The target is the MOSC domain protein from Planctomycetes bacterium Pla133.

Target sequence: MGARLESIWIAARATAQPRQVEIARAIPGRGLEGDRYANGAGTFTPVPNPNGRDLTLVTAEAVEHLRAASGRDLAPGDLRRNLVVSGLYLRALVGAHLRIGTVLVRVTGTCPPCAHLDRLLELDSLTLLRRRGGVRAAILEGGELRDGAAIRIERAPAVLP

Starting minibinder sequence: QFSFKTTKKNLIILLKMIIEDGKGLSKKALKELEKMIMQAKAAQNEEELFDVVDELEELRAKQ

The predicted pose of the binder on its target:
């Protein structure tokens, strides 16, 4: 499977400009160490929550689509998602487990683009990303995320209840 | 950085995994999933693969 983790982005606060990192520590029930999602969690006993929203993902393909549609040289961090991945249809994976290097996540839902992105692009980013939108995920098994890590589908989503 | 071929392959893998792991799939659901695999294999662009993803979501929404 040729799916990859292309880049990792964190922001210490909701209003901070995201920054790219080469390595991030993924903590079940909290998120990425140093990121705004993790900073809001308790500090002593992180536990996995399979329905949690510990981190967010978007595809590199979605970033390229927005660049083409807007004519702007967007950075992947402008979408304000933690993990930029390639080679997957994330919306199809809601409910699936993804192995990213040694880290295991469960995709728990879709996440719509923010109003800040609409203002930046002067476009309706919700329409442009209708099929290419990001997802939220819970960290089930923690570890270090590294740029270039291979991604594989470890467990498919259920079709039946 | 166009990953159409990779993305197509991974969607086909996903559909096959759903069939292999799916206990209690109805005959109708199985036929729909097999049709989606054939559609994904024939797809020549992202929009055709997104159509398959839409069909998968519709199947999942039928409880």
């Amino acid at each position: 499977m040729g799916a990859r983790l292309e880049s990792i982005w964190i922001a210490a606060r909701a209003t901070a400009q995201p920054r790219q990192v080469e390595i991030a520590r993924a903590i079940p029930g909290r998120g990425l160490e140093g990121d705004r999602y993790a900073n809001g969690a308790g500090t002593f006993t992180p536990v996995p929550n399979p329905n949690g929203r510990d981190l967010t993902l978007v595809t590199a393909e979605a970033v390229e689509h927005l660049r083409a549609a807007s004519g702007r040289d967007l950075a992947p961090g402008d979408l304000r998602r933690n993990l930029v991945v390639s080679g997957l249809y994330l919306r199809a994976l809601v409910g699936a487990h993804l192995r990213i290097g040694t880290v295991l996540v469960r995709v728990t839902g879709t996440c719509p683009p923010c109003a800040h992105l609409d203002r930046l692009l002067e476009l309706d980013s919700l329409t442009l990303l209708r099929r290419r939108g990001g997802v939220r995920a819970a960290i089930l098994e923690g570890g270090e995320l590294r740029d270039g890590a291979a991604i594989r589908i470890e467990r498919a989503p259920a079709v039946l209840p | 950085q166009f990953s159409f071929k990779t993305t197509k392959k991974n969607l086909i893998i996903l559909l096959k995994m759903i069939i292999e792991d799916g206990k209690g799939l109805s005959k109708k659901a199985l036929k729909e999933l097999e049709k989606m695999i054939m559609q994904a294999k024939a797809a020549q662009n992202e929009e055709e693969l997104f159509d398959v993803v839409d069909e998968l979501e519709e199947l999942r929404a039928k409880q």

Every structure and every effect on binding described here is a computed prediction, not a measurement.

Step 1 applies p.Leu11Ala/p.Phe50Thr to the starting binder, the initial baseline. Its Leu11, in helix 1, rests on target Tyr89, while its Phe50, in helix 3, lies against target Tyr89, Arg131 and Arg132. The variant performs about as well as the baseline in silico and is not kept. Ala11 has no stable partner, and Thr50 hydrogen-bonds to target Tyr89. That bond may offset the lost packing, although paired mutations cannot be judged separately.

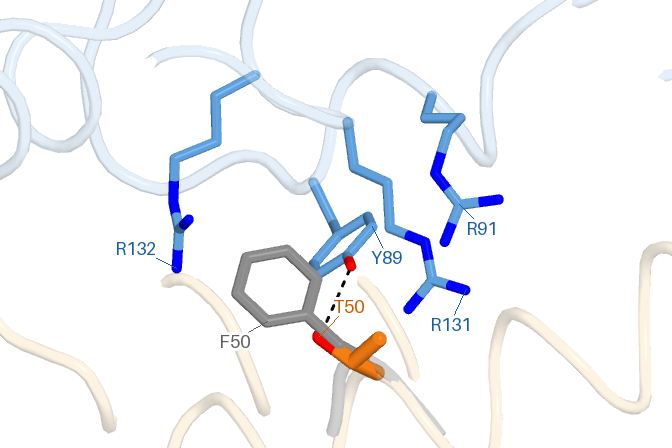
The p.Phe50Thr site, with the old side chain in gray, the new one in orange, and target Tyr89, Arg91, Arg131 and Arg132 in blue. These views use one predicted model apiece and draw its polar contacts as dashes; the description keeps to bonds found in a majority of the models.

Step 2, p.Thr6Ala, trims a helix 1 residue that sits against target Gly2 and Gly87. The computed result is essentially unchanged, and the baseline stays. Ala6 still meets target Gly2, suggesting that threonine's hydroxyl and extra carbon contribute little here.

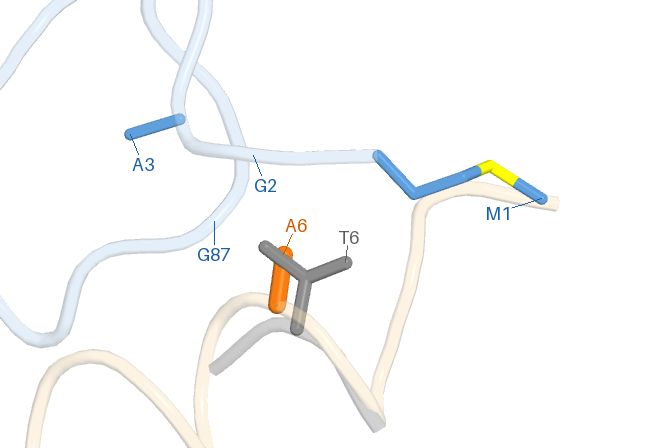
The p.Thr6Ala site beside target Met1, Gly2, Ala3 and Gly87.

In step 3, p.Leu25Asp/p.Phe50Asp replaces a loop leucine touching target Val159 and Leu160, along with the phenylalanine against target Tyr89, Arg131 and Arg132. This pair underperforms the baseline by a wide margin in silico. The binder cannot be placed reliably, so there are no new contacts to interpret. Carboxylates are costly to remove from water, and putting them at two hydrophobic contact points probably disrupts the interface, though either could be chiefly responsible.

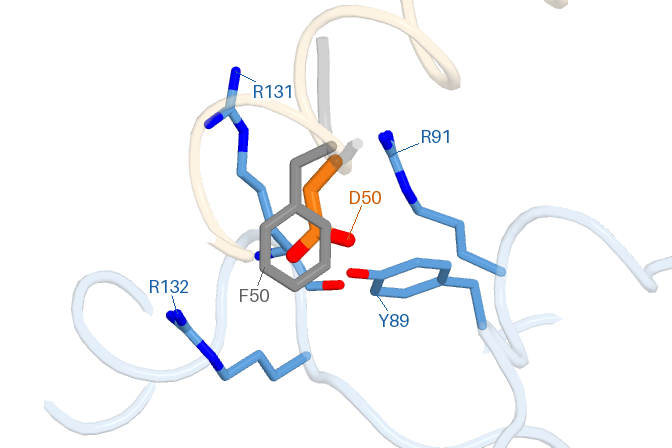
The p.Phe50Asp site, overlaid on the baseline's pose, with target Tyr89, Arg91, Arg131 and Arg132.

Step 4 is p.Ile18Phe/p.Phe50Ile. Binder Ile18, in helix 1, fits against target Pro157 and Val159, and binder Phe50 again starts beside the target's tyrosine and two arginines. In silico, the variant underperforms severely. Both new side chains keep their predecessors' partners, but binder Thr6, Thr7 and Leu11 lose contact with target Gly87, Leu88 and Tyr89, respectively. The altered shapes may shift how helix 1 sits, even though both positions remain hydrophobic.

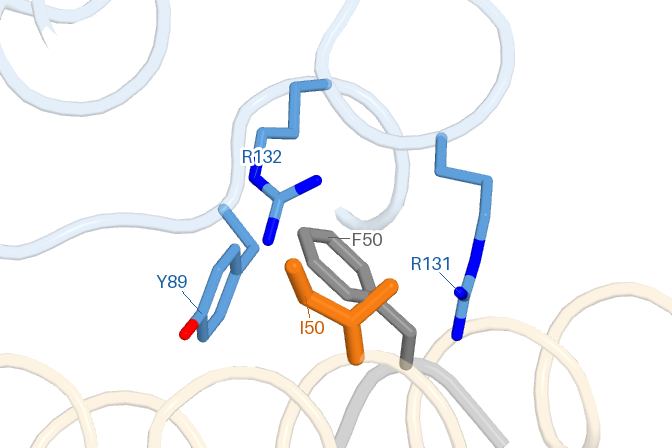
The p.Phe50Ile site with target Tyr89, Arg131 and Arg132.

Step 5, p.Phe2Met/p.Gly24Leu, changes two binder loop residues that only graze target Glu64 and Leu160, respectively. The prediction is level with the baseline, which is retained. Met2 finds no lasting contact, while Leu24 reaches target Pro161. Packing on the very end of the target chain may be too peripheral to matter.

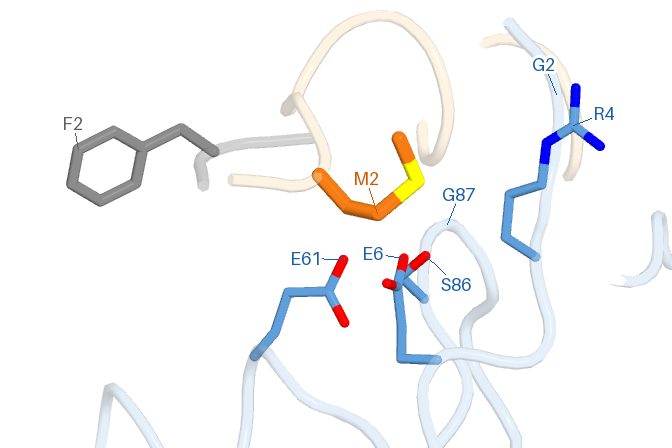
The p.Phe2Met site, with the old binder overlaid on the new pose, near target Gly2, Arg4, Glu6, Glu61, Ser86 and Gly87.

Step 6 makes p.Phe50Leu alone, exchanging the aromatic ring that contacts target Tyr89, Arg131 and Arg132 for a smaller aliphatic group. It outperforms the baseline in silico and is carried forward. Leu50 still packs against target Tyr89 and Arg131, and its backbone now hydrogen-bonds to that arginine. Binder Val53 also gains contact with target Arg91. Leucine plausibly lets helix 3 settle more closely while preserving hydrophobic cover, outweighing some lost packing at binder Thr6 and Thr7.

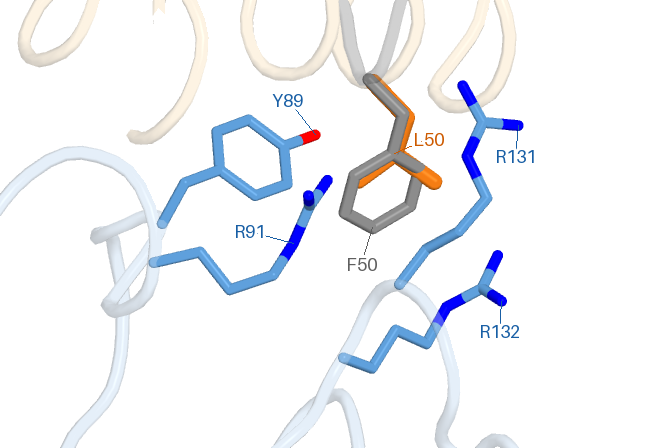
The p.Phe50Leu site among target Tyr89, Arg91, Arg131 and Arg132.

Step 7 brings p.Leu11Ala/p.Leu33Met to this new baseline. Binder Leu11 leans on target Tyr89, and binder Leu33, in helix 2, just brushes target Val159. The combination strongly underperforms in silico. Ala11 loses the tyrosine, Met33 remains marginal, and binder Val53, Leu59 and Gln63 lose contact with target Arg91, Val159 and Pro161, respectively. Such scattered losses suggest a disturbed helical bundle. Because p.Leu11Ala is tolerated in step 1, the cause could be the methionine, the different residue at binder position 50, or the combination.

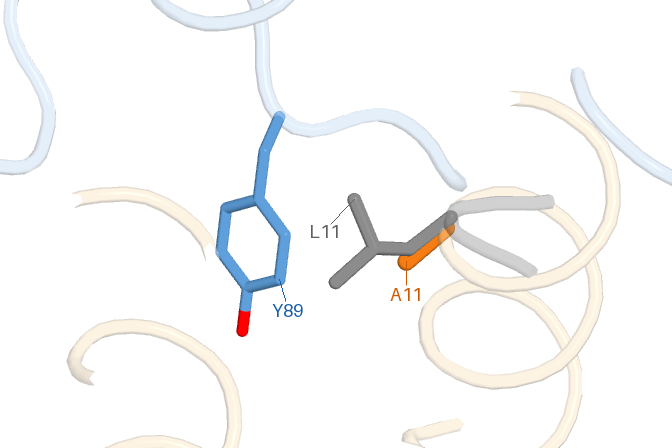
The p.Leu11Ala site beside target Tyr89.

In step 8, p.Arg60Met replaces a helix 3 arginine that hydrogen-bonds to the backbone of target Val94 and Ala158 and lies along target Pro157 and Val159. The variant ties in silico and is set aside. Met60 keeps the packing without the hydrogen bonds, while binder Gln63 gains a bond to the backbone of target Leu160. The nonpolar stretch of arginine may supply much of its value, or the rearranged contacts may compensate.

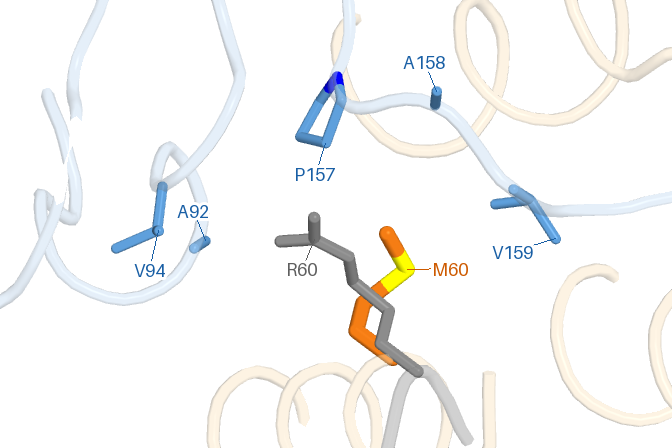
The p.Arg60Met site with target Ala92, Val94, Pro157, Ala158 and Val159.

Step 9, p.Leu56Met, alters a helix 3 residue that scarcely reaches target Ala92. Predicted performance holds steady, so the baseline stands. Met56 packs more fully against the alanine, but binder Leu14 and Arg60 lose target Pro157, and the arginine also loses its bond to target Val94. The gains and losses appear to cancel.

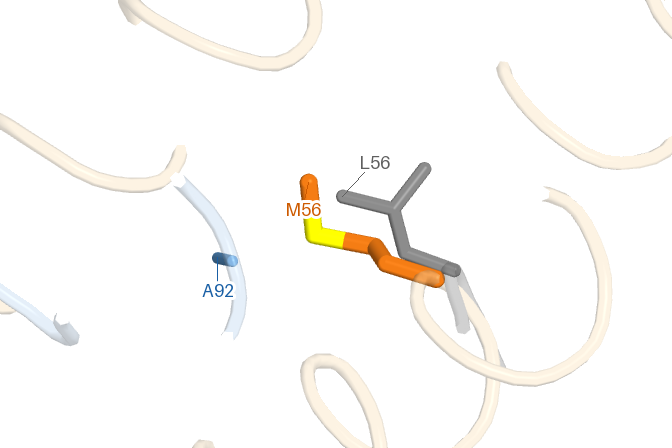
The p.Leu56Met site next to target Ala92.

Step 10 tests p.Ile18Phe by itself, at the binder position touching target Pro157 and Val159. It underperforms the baseline in silico. Phe18 keeps both partners, but neighboring binder Leu14 loses its contact with the proline, so the ring is probably too bulky for this spot. This mutation may explain part of step 4, although the baseline differs.

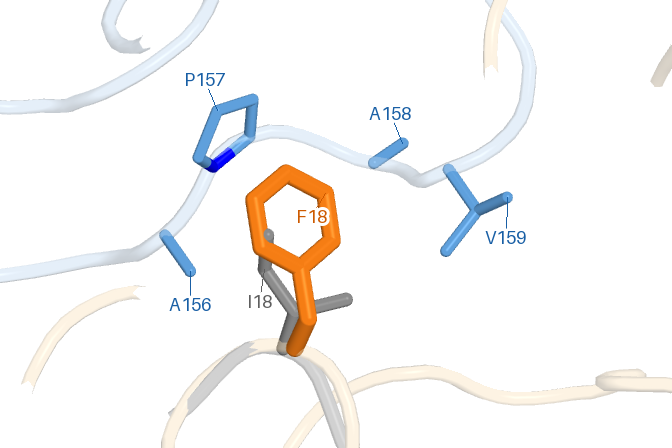
The p.Ile18Phe site along target Ala156, Pro157, Ala158 and Val159.

Step 11, p.Asp21Glu/p.Glu46Asp, lengthens one acidic side chain and shortens another. Binder Asp21, in helix 1, hardly meets target Ala156; binder Glu46, in helix 3, rests on target Tyr89 and forms a salt bridge with target Arg132. The pair outperforms in silico, and both mutations join p.Phe50Leu in the baseline. Glu21 now packs against target Ala156 and hydrogen-bonds to its backbone. Asp46 keeps the earlier contacts and adds a hydrogen bond to target Tyr89. Adjusting reach while preserving charge seems to improve the polar fit, but neither mutation can be credited alone.

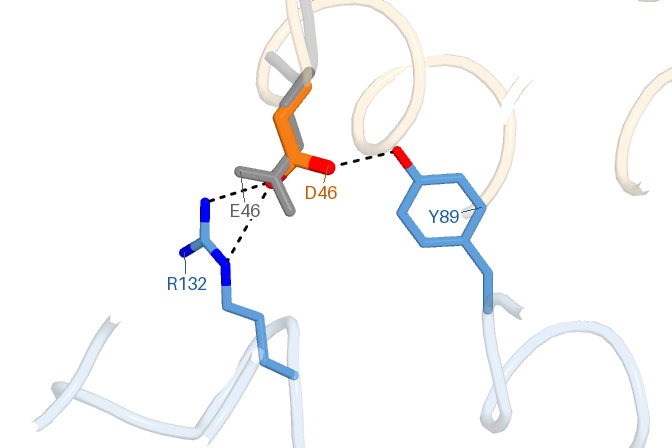
The p.Glu46Asp site with target Tyr89 and Arg132.

Step 12 introduces p.Lys62Ser at a helix 3 position with no persistent target contact. The variant matches the baseline in silico and is not adopted. Ser62 has no partner either, as expected for a position outside the interface.

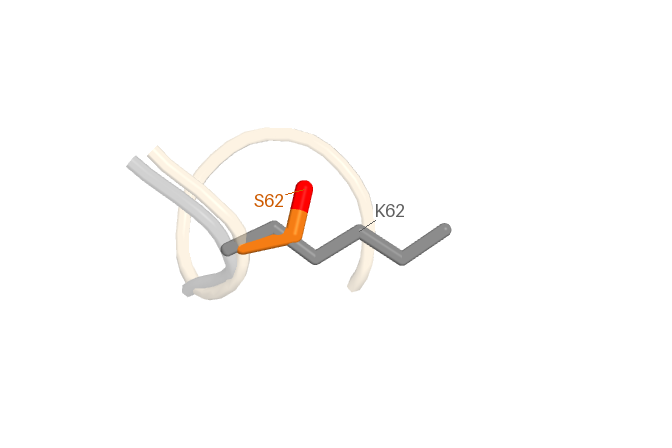
The p.Lys62Ser site, with no target residue near enough to draw.

Step 13 is p.Asn10Leu/p.Asp51Arg. Binder Asn10, in helix 1, hydrogen-bonds to the backbone of target Gly87, and binder Asp51, in helix 3, pairs with target Arg131. In silico, this variant underperforms the baseline. Leu10 touches target Ala3, but its side chain cannot hydrogen-bond. Arg51 only skims target Arg131, and binder Glu47 loses its salt bridge to target Arg132. The missing backbone bond and the positive charge beside the target's arginines are both plausible causes.

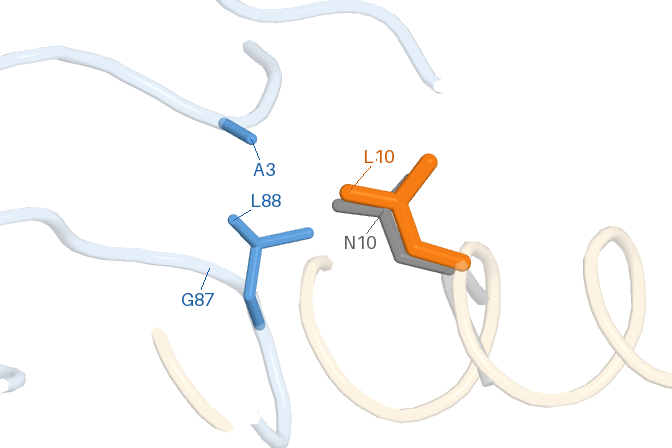
The p.Asn10Leu site near target Ala3, Gly87 and Leu88.

In step 14, p.Thr7Arg/p.Glu57Asp changes a helix 1 threonine lying across target Gly87, Leu88 and Tyr89, and a helix 3 glutamate that packs and pairs with target Arg91. The computed outcome is comparable to the baseline, and neither mutation is kept. Arg7 gives up target Leu88 but hydrogen-bonds to target Tyr89, while Asp57 preserves the salt bridge. Losses elsewhere, including the bond from binder Arg60 to target Ala158, may balance the gain.

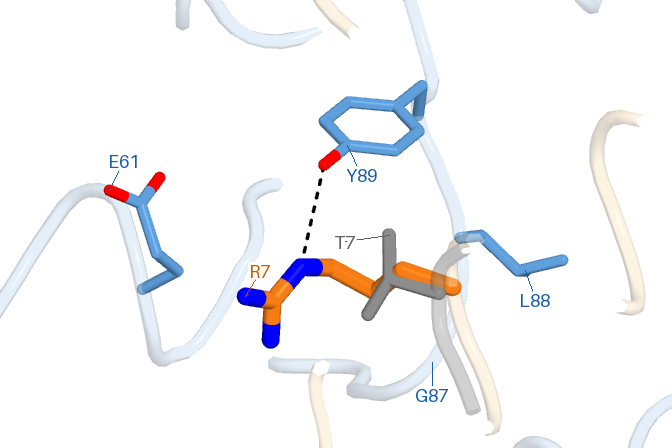
The p.Thr7Arg site with target Glu61, Gly87, Leu88 and Tyr89.

Step 15, p.Thr7Met, revisits the same threonine over target Gly87, Leu88 and Tyr89. It neither outperforms nor underperforms in silico, leaving the baseline in place. Met7 retains these partners and extends to target Glu61, while binder Asp46 stops packing against target Tyr89. The position seems open enough to accept longer side chains without benefiting from them.

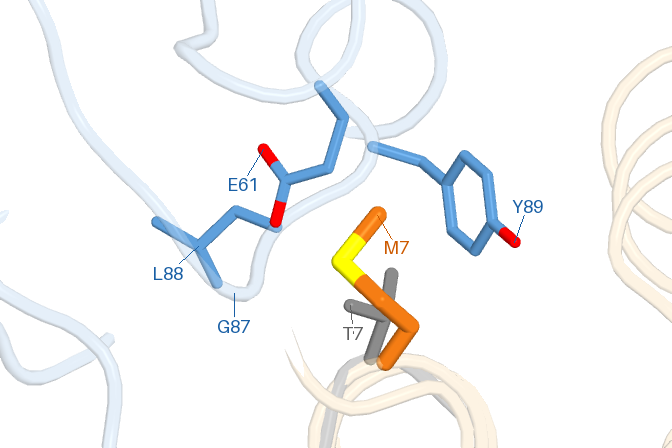
The p.Thr7Met site with target Glu61, Gly87, Leu88 and Tyr89.

Step 16 uses p.Glu47Asp to shorten a helix 3 residue that bridges to target Arg131 and Arg132. The prediction barely moves, and glutamate stays. Asp47 pairs only with target Arg132. The lost bridge may be dispensable because binder Asp51 and Asp54 also engage target Arg131.

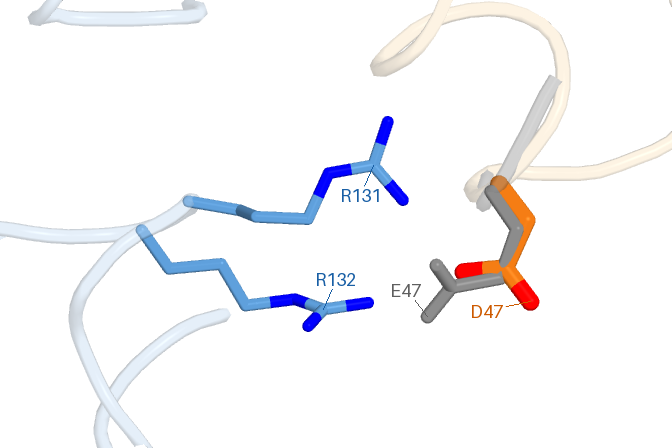
The p.Glu47Asp site beside target Arg131 and Arg132.

Step 17, p.Leu49Gln, puts a polar side chain where a helix 3 leucine touches target Tyr89. The variant is on a par with the baseline in silico and is not carried forward. Gln49 still lies against the tyrosine, perhaps using its methylene groups while its amide remains exposed to water.

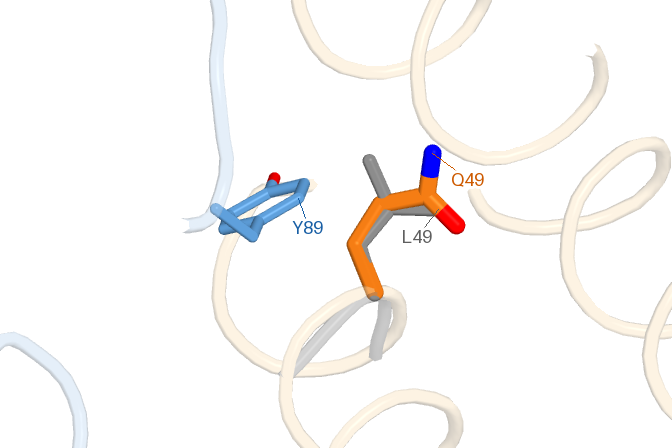
The p.Leu49Gln site against target Tyr89.

In step 18, p.Arg60Lys replaces the arginine that bonds to the backbone of target Val94 and Ala158 and covers target Pro157 and Val159. The result is a draw in silico, so arginine remains. Lys60 keeps only the bond to target Val94 and the packing against target Pro157. Together with step 8, this suggests that a long side chain can serve here without reproducing all of arginine's contacts.

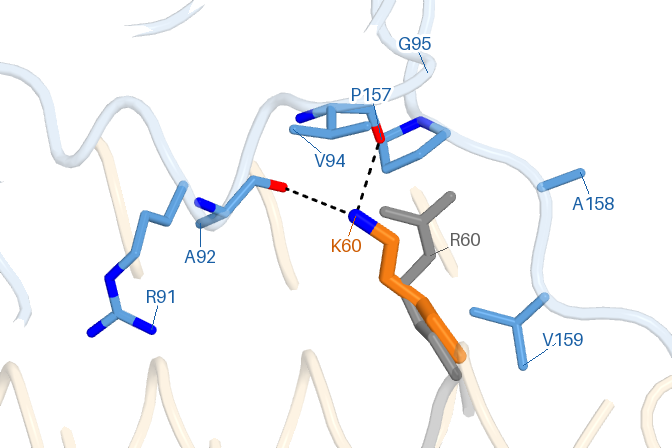
The p.Arg60Lys site with target Arg91, Ala92, Val94, Gly95, Pro157, Ala158 and Val159.

Step 19 is p.Gln1Glu/p.Leu50Val. Binder Gln1, at the chain's start, lightly touches target Glu64; binder Leu50 packs against target Tyr89 and Arg131 and bonds to the latter through its own backbone. The variant underperforms in silico. Glu1 has no stable contact, Val50 keeps the packing but loses the hydrogen bond, and binder Asp46 no longer packs against target Tyr89. Valine may seat helix 3 less well, though an effect of the added negative charge cannot be excluded. Branching near the backbone is not a sufficient explanation, since threonine shares it and is tolerated in step 1.

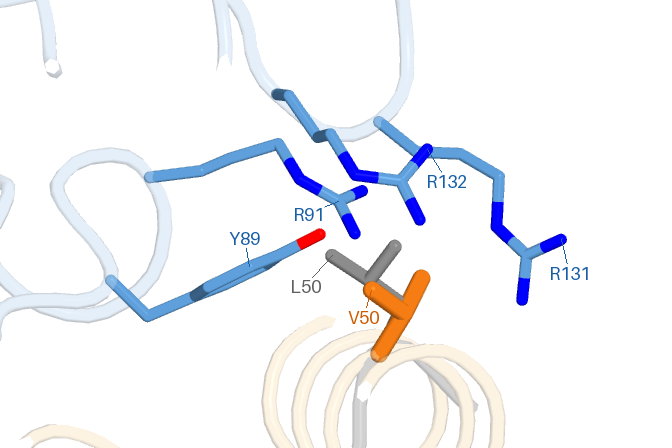
The p.Leu50Val site among target Tyr89, Arg91, Arg131 and Arg132.

The best design overall is the baseline from step 11, carrying p.Asp21Glu/p.Glu46Asp/p.Phe50Leu. It outperforms the starting binder in silico, and its interface is predicted with confidence.

Final sequence: QFSFKTTKKNLIILLKMIIEEGKGLSKKALKELEKMIMQAKAAQNDEELLDVVDELEELRAKQ

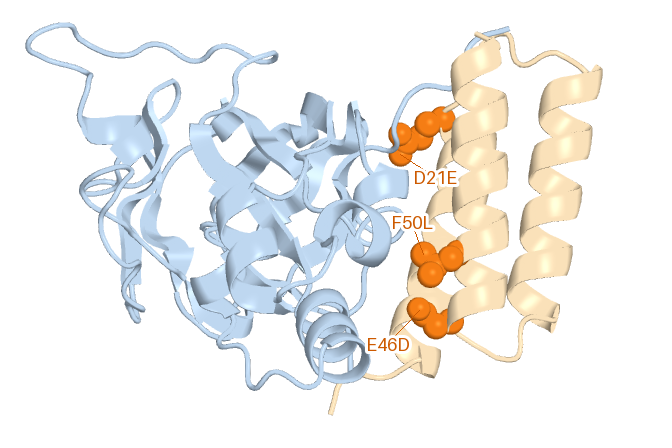
The whole final complex, with the target in pale blue, the binder in pale orange, and side chains that differ from the start as orange spheres.

The predictions favor a binder that surrounds target Tyr89 with well-fitted side chains and meets the nearby arginines with acids. Leucine at binder position 50 is the only improvement isolated by a single mutation. Binder Thr7, Leu11, Leu49 and Val53 complete the packing around the tyrosine, while binder Asp46, Glu47, Asp51, Asp54 and Glu57 complement target Arg91, Arg131 and Arg132.

Along the target's C-terminal stretch, from Ile153 to Val159, the predictions favor aliphatic contacts from binder Leu14, Met17, Ile18, Leu25 and Leu59, with isoleucine preferred to phenylalanine at position 18. Binder Asn10, Glu21 and Arg60 supply hydrogen bonds to the target backbone, and the binder's Glu21 and Asp46 are favored as a pair. Binder positions 6, 7, 47, 49, 56, 60 and 62 accept the single substitutions tried, so an extra contact does not by itself promise stronger predicted binding.

The clearest thing to avoid is aromatic bulk at binder position 18. Evidence from paired mutations also argues against aspartates at hydrophobic positions 25 and 50, isoleucine or valine at 50, alanine at 11 together with methionine at 33, and losing the binder's Asn10 while placing a positive charge at its position 51.